A minibinder for an alphaproteobacterial heme-binding protein

Our target is a heme-binding protein from Alphaproteobacteria, or possibly one domain of it: MTLDEKPTILSLERAETMIAAGFRKGGELGLKPLSIAVLDAGGHLLAFGRQDGSSIMRPQIAIAKASGALGLGVSSRTIGEMAGERPSFIAALHRLSPQGLLPAAGGLLVADSEGRLLGAIGVTGDTSDNDELCALAGVAEAGFTTPG

We start from this 88-residue minibinder: DRRLQQLFDGLADLLQRGIAVARAAAGGATPGDRREIDRLQRQFYAALREYRGYARQRVRPPWEREDALMLANAAERYWKSAMHDVLN

Folding the sequences together gives this model.
């Protein structure tokens, strides 16, 4: 593992690294089984992993967290805060979103070291705060950054 | 703002129609599908320009204007994502 790598593309290999690191973080924290989705910049599913025992509905939840983040350009935690403050805005955004919208932490933008948006990651399976910790661990291990 | 809502409704309707056409054409767009997509794309981008223009020029509260422009950006991103599926 070279920590000096500064990737400028979100390859399948990097997406798999993100998922593995997210699962590893969940194991370190003793979390319930997770599902993790990685989307490319166009919002298309690039990689998905589901730990044994994770609910069959978790793929849609993980994808929705990541997709909402890409559509709005902010984390799904920020979307959750907006939902509490501006419910009509979130309702309008939901009407636009083809893959759903989950206004809860666990979805993060994935960007390169220069801030270029490469995609998004979505994690679900435990509390939203713990989901986000796993997403952060995945982004960091793959050598990416997350705006916001 | 009633006019902003009317423009948004039109934009959202065009987006949903574009998504529906893209999903129906999955696995291979016919020449008829491509003509319909091209027509919808022209309509979508015209609606997007009008919505953005109105938001920038007529919506007075800064938070409401910012929200409208964020929705415009989201709509455009979702349009591009949907049309990518048709090309593959």
């Amino acid at each position: 593992m070279t920590l000096d790598e500064k990737p400028t593309i979100l390859s399948l290999e990097r997406a798999e690294t993100m998922i593995a690191a997210g699962f590893r973080k969940g194991g370190e924290l003793g979390l319930k089984p997770l599902s993790i989705a990685v989307l490319d910049a166009g919002g298309h599913l690039l990689a998905f992993g589901r730990q044994d025992g994770s609910s069959i509905m978790r793929p849609q939840i993980a994808i929705a967290k990541a997709s909402g983040a890409l559509g709005l350009g902010v984390s799904s935690r920020t979307i959750g805060e907006m939902a509490g403050e501006r419910p009509s805005f979130i309702a309008a955004l939901h009407r636009l979103s083809p893959q759903g919208l989950l206004p809860a932490a666990g979805g993060l933008l994935v960007a390169d070291s220069e801030g270029r948006l490469l995609g998004a990651i979505g994690v679900t399976g435990d509390t939203s705060d713990n989901d986000e910790l796993c997403a952060l661990a995945g982004v960091a291990e793959a050598g990416f950054t997350t705006p916001g | 703002d009633r006019r902003l809502q009317q423009l948004f409704d039109g934009l959202a309707d065009l987006l949903q129609r574009g998504i529906a056409v893209a999903r129906a054409a999955a696995g291979g767009a016919t020449p008829g599908d491509r003509r319909e997509i091209d027509r919808l794309q022209r309509q979508f981008y015209a609606a997007l320009r009008e919505y953005r223009g109105y938001a920038r020029q007529r919506v007075r509260p800064p938070w409401e204007r910012e929200d409208a422009l964020m929705l415009a950006n989201a709509a455009e991103r979702y349009w591009k994502s949907a049309m990518h599926d048709v090309l593959n």

The site includes a helical stretch of the target carrying F89, A92, L93, R95 and L96, flanked by the loop residues R86, S97 and P98. Alongside lie the target's L70, G71 and L72 and a loop around G42. The binder meets this surface with its first and third helices. Every structure here is computed, and every verdict on binding comes from those predictions, with nothing measured.

Each mutant is built on the best design so far, which we call the reference, and is compared with it. Substitutions always belong to the binder.

For the D9R mutant, predicted binding probably deteriorates. The binder's D9, on the first helix, forms a salt bridge with the target's R95. With arginine there, the model cannot place the binder reliably. A reasonable inference is that we have replaced an attraction with repulsion between two positive charges. We keep D9.

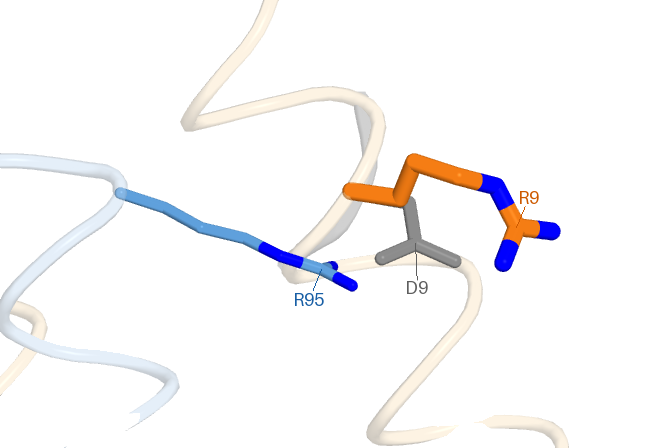
D9R beside the target's R95, with the old side chain in gray, the new one in orange and the target in blue. These views use one predicted model apiece and draw its polar contacts as dashes; a bond that most other predictions lack is treated as absent in the text.

After D85Y, predicted binding is tentatively unchanged. The binder's D85, near the end of the third helix, has no consistent partner, whereas tyrosine rests against the target's H44. The binder's S81 gains packing on the target's G42, but its M70, A74 and H84 lose contacts. Gains and losses may cancel, and the reference stands.

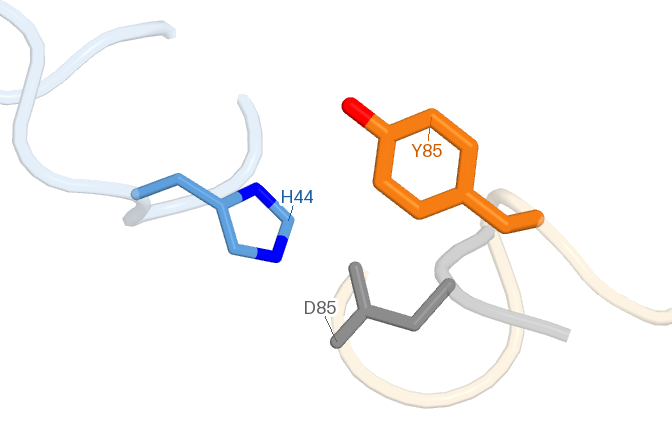
D85Y near the target's H44, with the old binder laid onto the new pose.

With L15I/A75Y, the modelled interface is likely far worse than that of the reference. The binder's L15 and A75 both touch the target's L96, from different helices, and the mutant has no dependable pose. Tyrosine may be too large for alanine's place, or isoleucine may branch awkwardly. We cannot separate the two, and we keep neither.

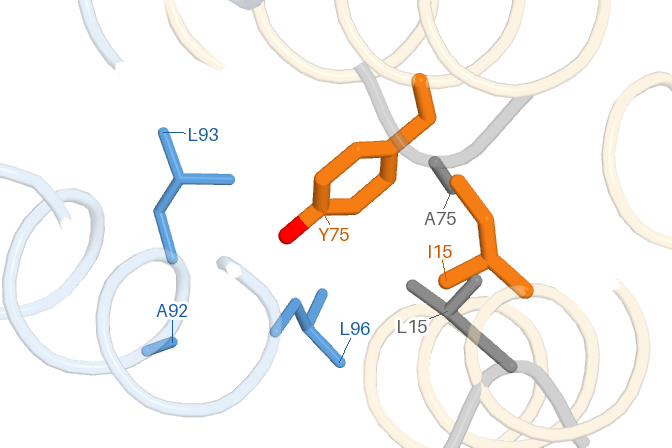
L15I/A75Y with the target's A92, L93 and L96.

For Y78W, predicted binding probably improves. Both aromatic residues lie against the target's G71, L96, S97 and P98. The broader tryptophan ring plausibly covers that surface more fully, especially where glycine leaves the backbone exposed. The binder's Q16 also gains a hydrogen bond to the backbone of the target's L96, and its R77 now touches the target's G71. This becomes the reference.

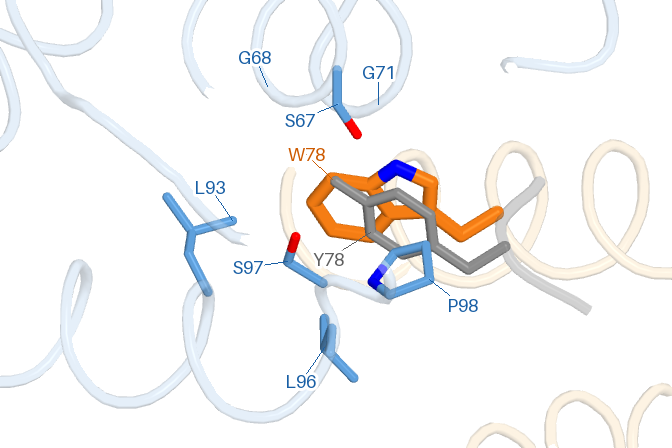
Y78W among the target's G71, L93, L96, S97 and P98.

After A12V/I19R/S81M, binding is tentatively predicted to improve. Valine settles against the target's R95, which alanine only grazes in the reference. Arginine keeps isoleucine's contact with the target's P98 and adds a hydrogen bond to the backbone of L96. Methionine gives up serine's hydrogen bond to the target's G42, but packs against both G42 and L70. The binder's Q16 and R23 lose their hydrogen bonds to the target's backbone. Closer packing may outweigh those losses, though no single substitution can take the credit. All three go forward.

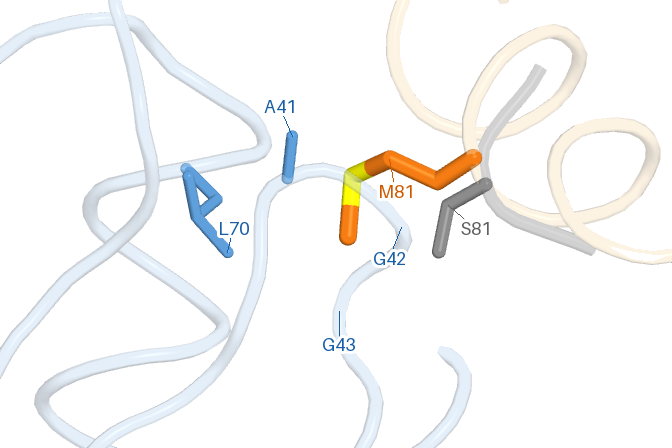
S81M beside the target's A41, G42, G43 and L70.

With V12I, the modelled interface is likely worse than that of the reference. Isoleucine keeps the contact with the target's R95 and reaches L96 too, but the binder's L15 loses its own contact with L96. The extra carbon seems to crowd a neighbor, so valine stays.

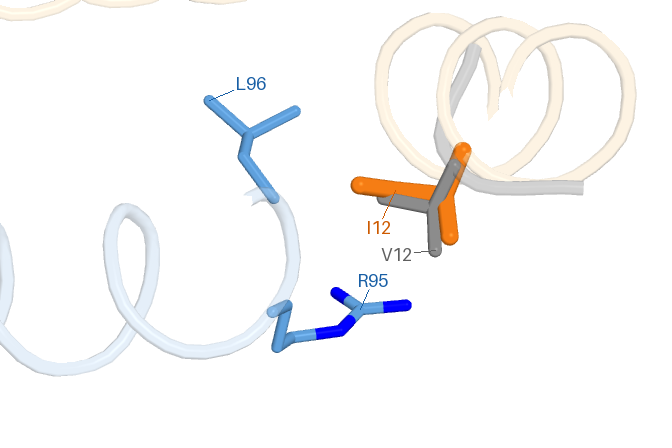
V12I against the target's R95 and L96.

For R19Y, predicted binding probably stays where it is. Tyrosine, like arginine, hydrogen bonds to the backbone of the target's L96 and lies against P98, and it also touches S97. The binder's Q16 and L71 each pick up a contact, with no evident benefit. This suggests that reach and a hydrogen bond donor matter more here than charge. We retain R19.

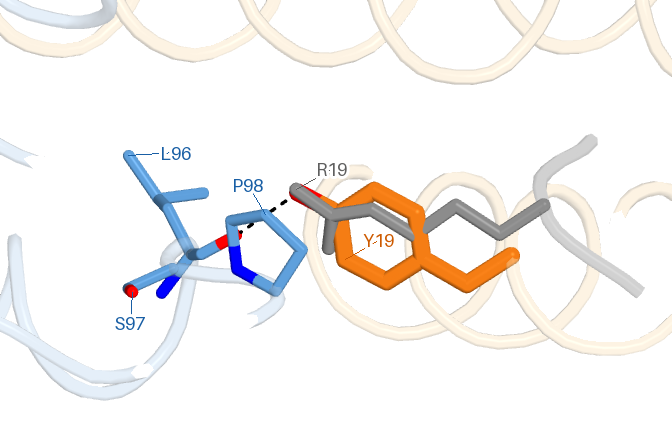
R19Y beside the target's L96, S97 and P98.

After Q5M, we see tentatively no change in predicted binding. Glutamine, early in the first helix, only brushes the target's R95, and methionine finds no lasting partner. The position appears peripheral, and Q5 remains.

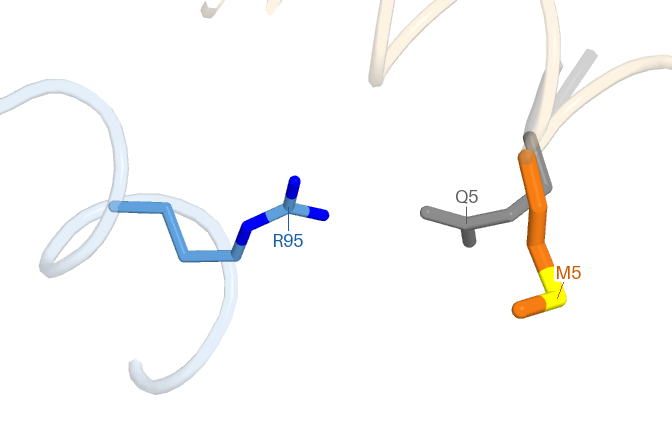
Q5M near the target's R95.

With W63M/D67G, the modelled interface is likely better than that of the reference. On the third helix, W63 has no regular contact, while methionine lies along the target's R86. Glycine gives up aspartate's salt bridge to R86 and scarcely reaches the target's F89, but the binder's E66 takes over the salt bridge. The pair may let R86 settle in a more comfortable arrangement. We carry both forward without knowing which matters more.

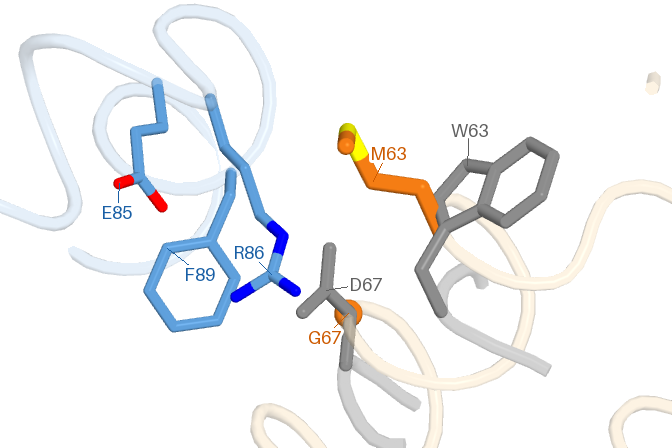
W63M/D67G with the target's E85, R86 and F89.

For F8S/V12A/E66L, predicted binding probably deteriorates sharply, and no trustworthy pose emerges. In the reference, the binder's F8 covers the target's A92, R95 and L96, V12 meets R95, and E66 pairs with R86. The mutant shrinks two nonpolar side chains and removes a charge. Alanine served at position 12 earlier, so losing the ring is a tempting explanation, but it is not isolated. We discard all three.

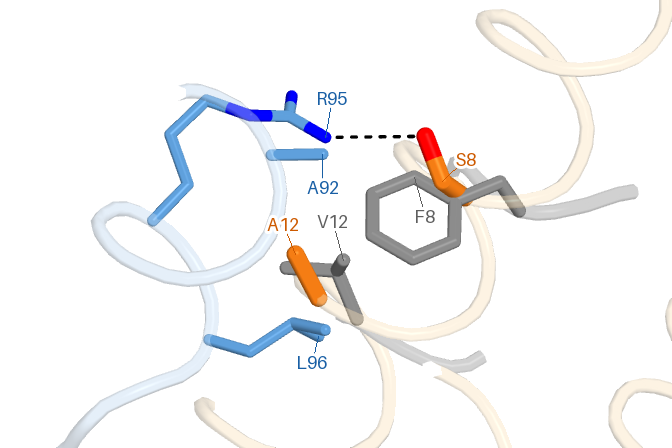
F8S and V12A with the target's A92, R95 and L96.

After E66D, predicted binding is tentatively the same. The shorter aspartate hardly reaches the target's R86, and the salt bridge disappears. We can infer that this bridge contributes little, perhaps because water competes well for such charges. The reference keeps E66.

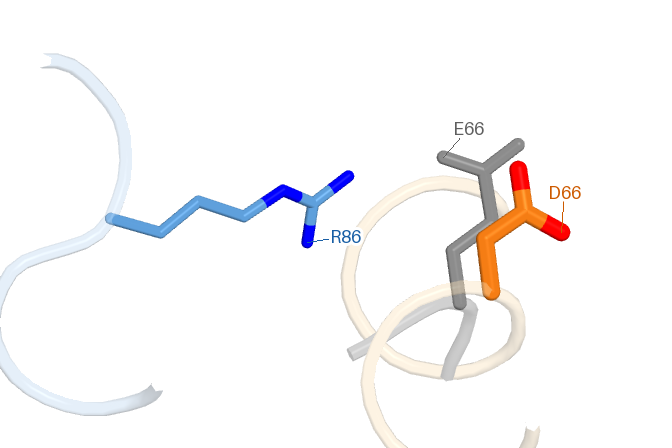
E66D near the target's R86.

With F8H/E66H/R77D, the modelled interface is likely much worse than that of the reference, and the binder has no reliable placement. Histidine is smaller and more polar than F8, and the second histidine removes the charge facing the target's R86. Aspartate cannot replace the hydrogen bonds that the binder's R77 donates to the backbone of the target's L70 and G71. Since the bridge from E66 looks dispensable, suspicion falls on positions 8 and 77. None is kept.

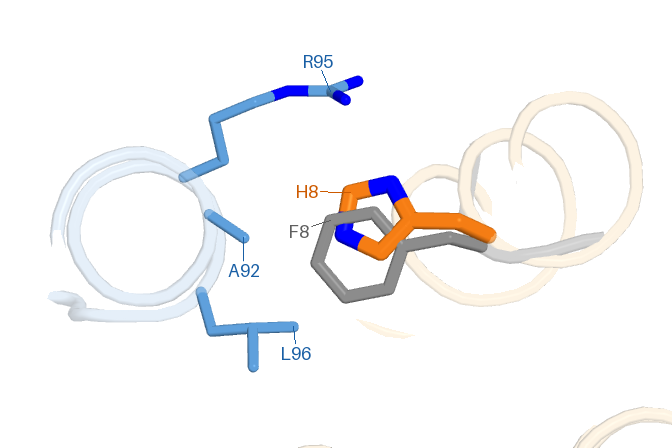
F8H with the target's A92, R95 and L96, the mutant laid onto the earlier design's pose.

For M70V, predicted binding probably improves. Methionine touches the target's M82 and F89, and valine only F89. The binder's E66 loses its salt bridge, while its R77 gains packing on the target's L72 and a hydrogen bond to that residue's backbone. A compact side chain may let the third helix seat itself better. This is our new reference.

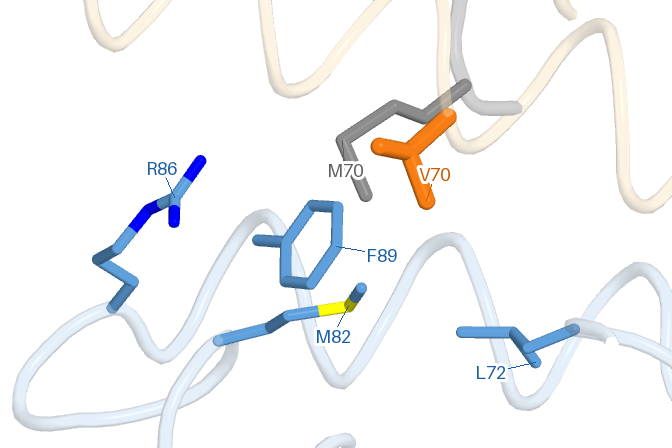
M70V among the target's L72, M82, R86 and F89.

After A74N, predicted binding is greatly reduced, though the call is tentative. The binder's A74 sits against the target's L72, and with asparagine the model finds no convincing pose. A larger, polar side chain probably lacks both room and hydrogen bond partners in this close, nonpolar contact. Alanine stays.

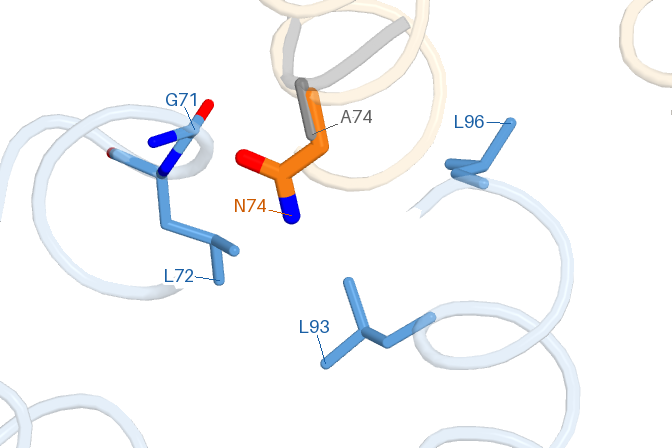
A74N with the target's G71, L72, L93 and L96, the mutant laid onto the earlier design's pose.

With G32D/D33H, the modelled interface is likely equal to that of the reference. Both positions are on the binder's second helix, and neither engages the target before or after, which fits the result. We leave them as they were.

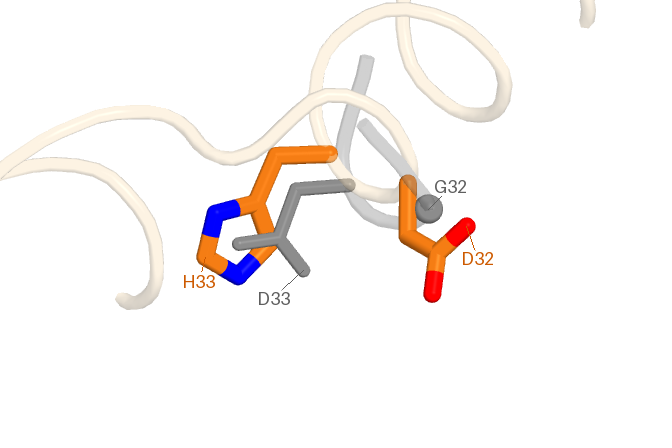
G32D/D33H, with no target residue close enough to draw.

For L15Y/R77Q/M81T, predicted binding probably falls a long way. Tyrosine still touches the target's L96 and hydrogen bonds to its backbone, while the binder's R19 loses that bond and its F8 loses contact with the target's R95. Glutamine abandons the target's G71, L72 and G73 for a hydrogen bond to the backbone of A41. Threonine bonds to the target's G42 but no longer reaches L70. The new hydrogen bonds seem a poor exchange for the lost packing, although we cannot apportion the blame. The reference holds.

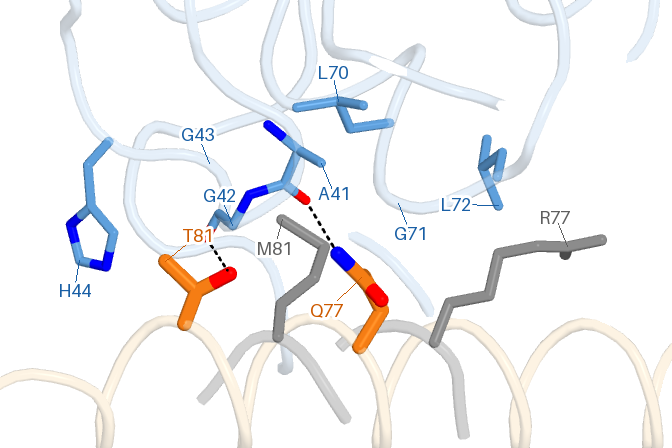
R77Q and M81T with the target's A41, G42, L70, G71 and L72.

After P31D/G53A, predicted binding is tentatively unaltered. These second-helix positions have no stable contact with the target in either form. The binder's R77 moves its hydrogen bond from the backbone of the target's L72 to that of L70, apparently at no cost. Neither substitution is adopted.

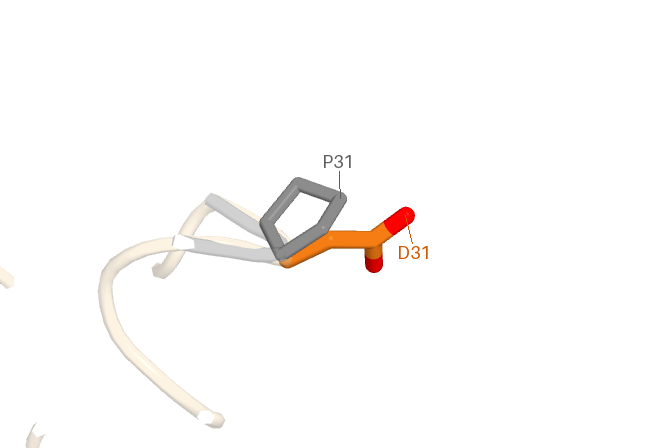
P31D, with no target residue near enough to show.

With V12I, now on the current reference, the modelled interface is likely worse. Again isoleucine touches the target's R95 and L96, and again the binder's L15 loses L96. This time its A75 does too, and its R77 loses the bond to the target's L72, while its H84 gains contacts with the target's A41 and G42. The repeated pattern supports crowding around L96, and we keep valine.

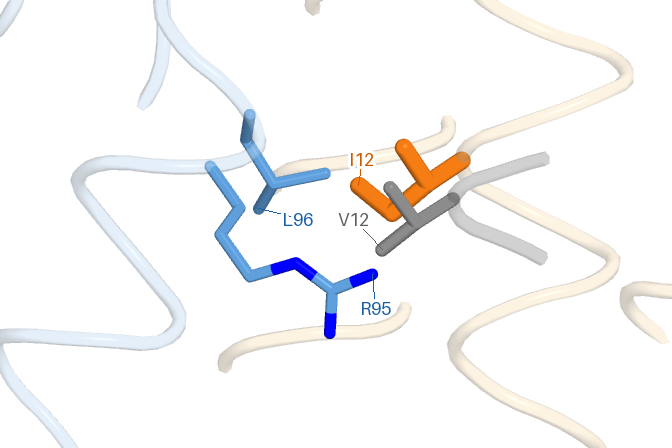
V12I in the current reference, beside the target's R95 and L96.

The best design overall is therefore the reference established by M70V, carrying A12V/I19R/W63M/D67G/M70V/Y78W/S81M. It has a confidently modelled interface and is predicted to bind far better than the starting design. Its sequence is: DRRLQQLFDGLVDLLQRGRAVARAAAGGATPGDRREIDRLQRQFYAALREYRGYARQRVRPPMEREGALVLANAAERWWKMAMHDVLN

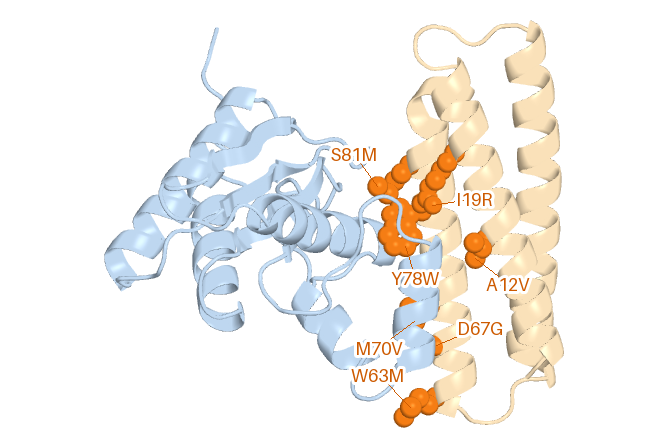
The final complex, with the target in pale blue, the binder in pale orange and the side chains that differ from the start as orange spheres.

So what does this target want? The predictions favor a closely fitted nonpolar surface around its L96, supplied by the binder's F8, L15, L71, A75 and W78, with L71 also covering the target's F89, A92 and L93. They favor tryptophan over tyrosine at binder position 78, valine over isoleucine at 12, valine over methionine at 70, and alanine over asparagine at 74.

Around that core, they favor an acid at binder position 9 facing the target's R95, and a long hydrogen bond donor, arginine or tyrosine, at 19. The binder's R77 follows the target's backbone from G71 to G73, its M81 covers the target's G42 and L70, and its M63, introduced with G67, meets the target's R86. Our evidence for these, as for F8, L15 and A75, comes from combined substitutions. A salt bridge to R86 appears optional, and the second-helix changes we sampled make little difference.

What the predictions warn against is a positive charge opposite the target's R95, extra bulk or polarity in the tight contacts with its L96 and L72, and combinations that give up broad packing for a few polar contacts.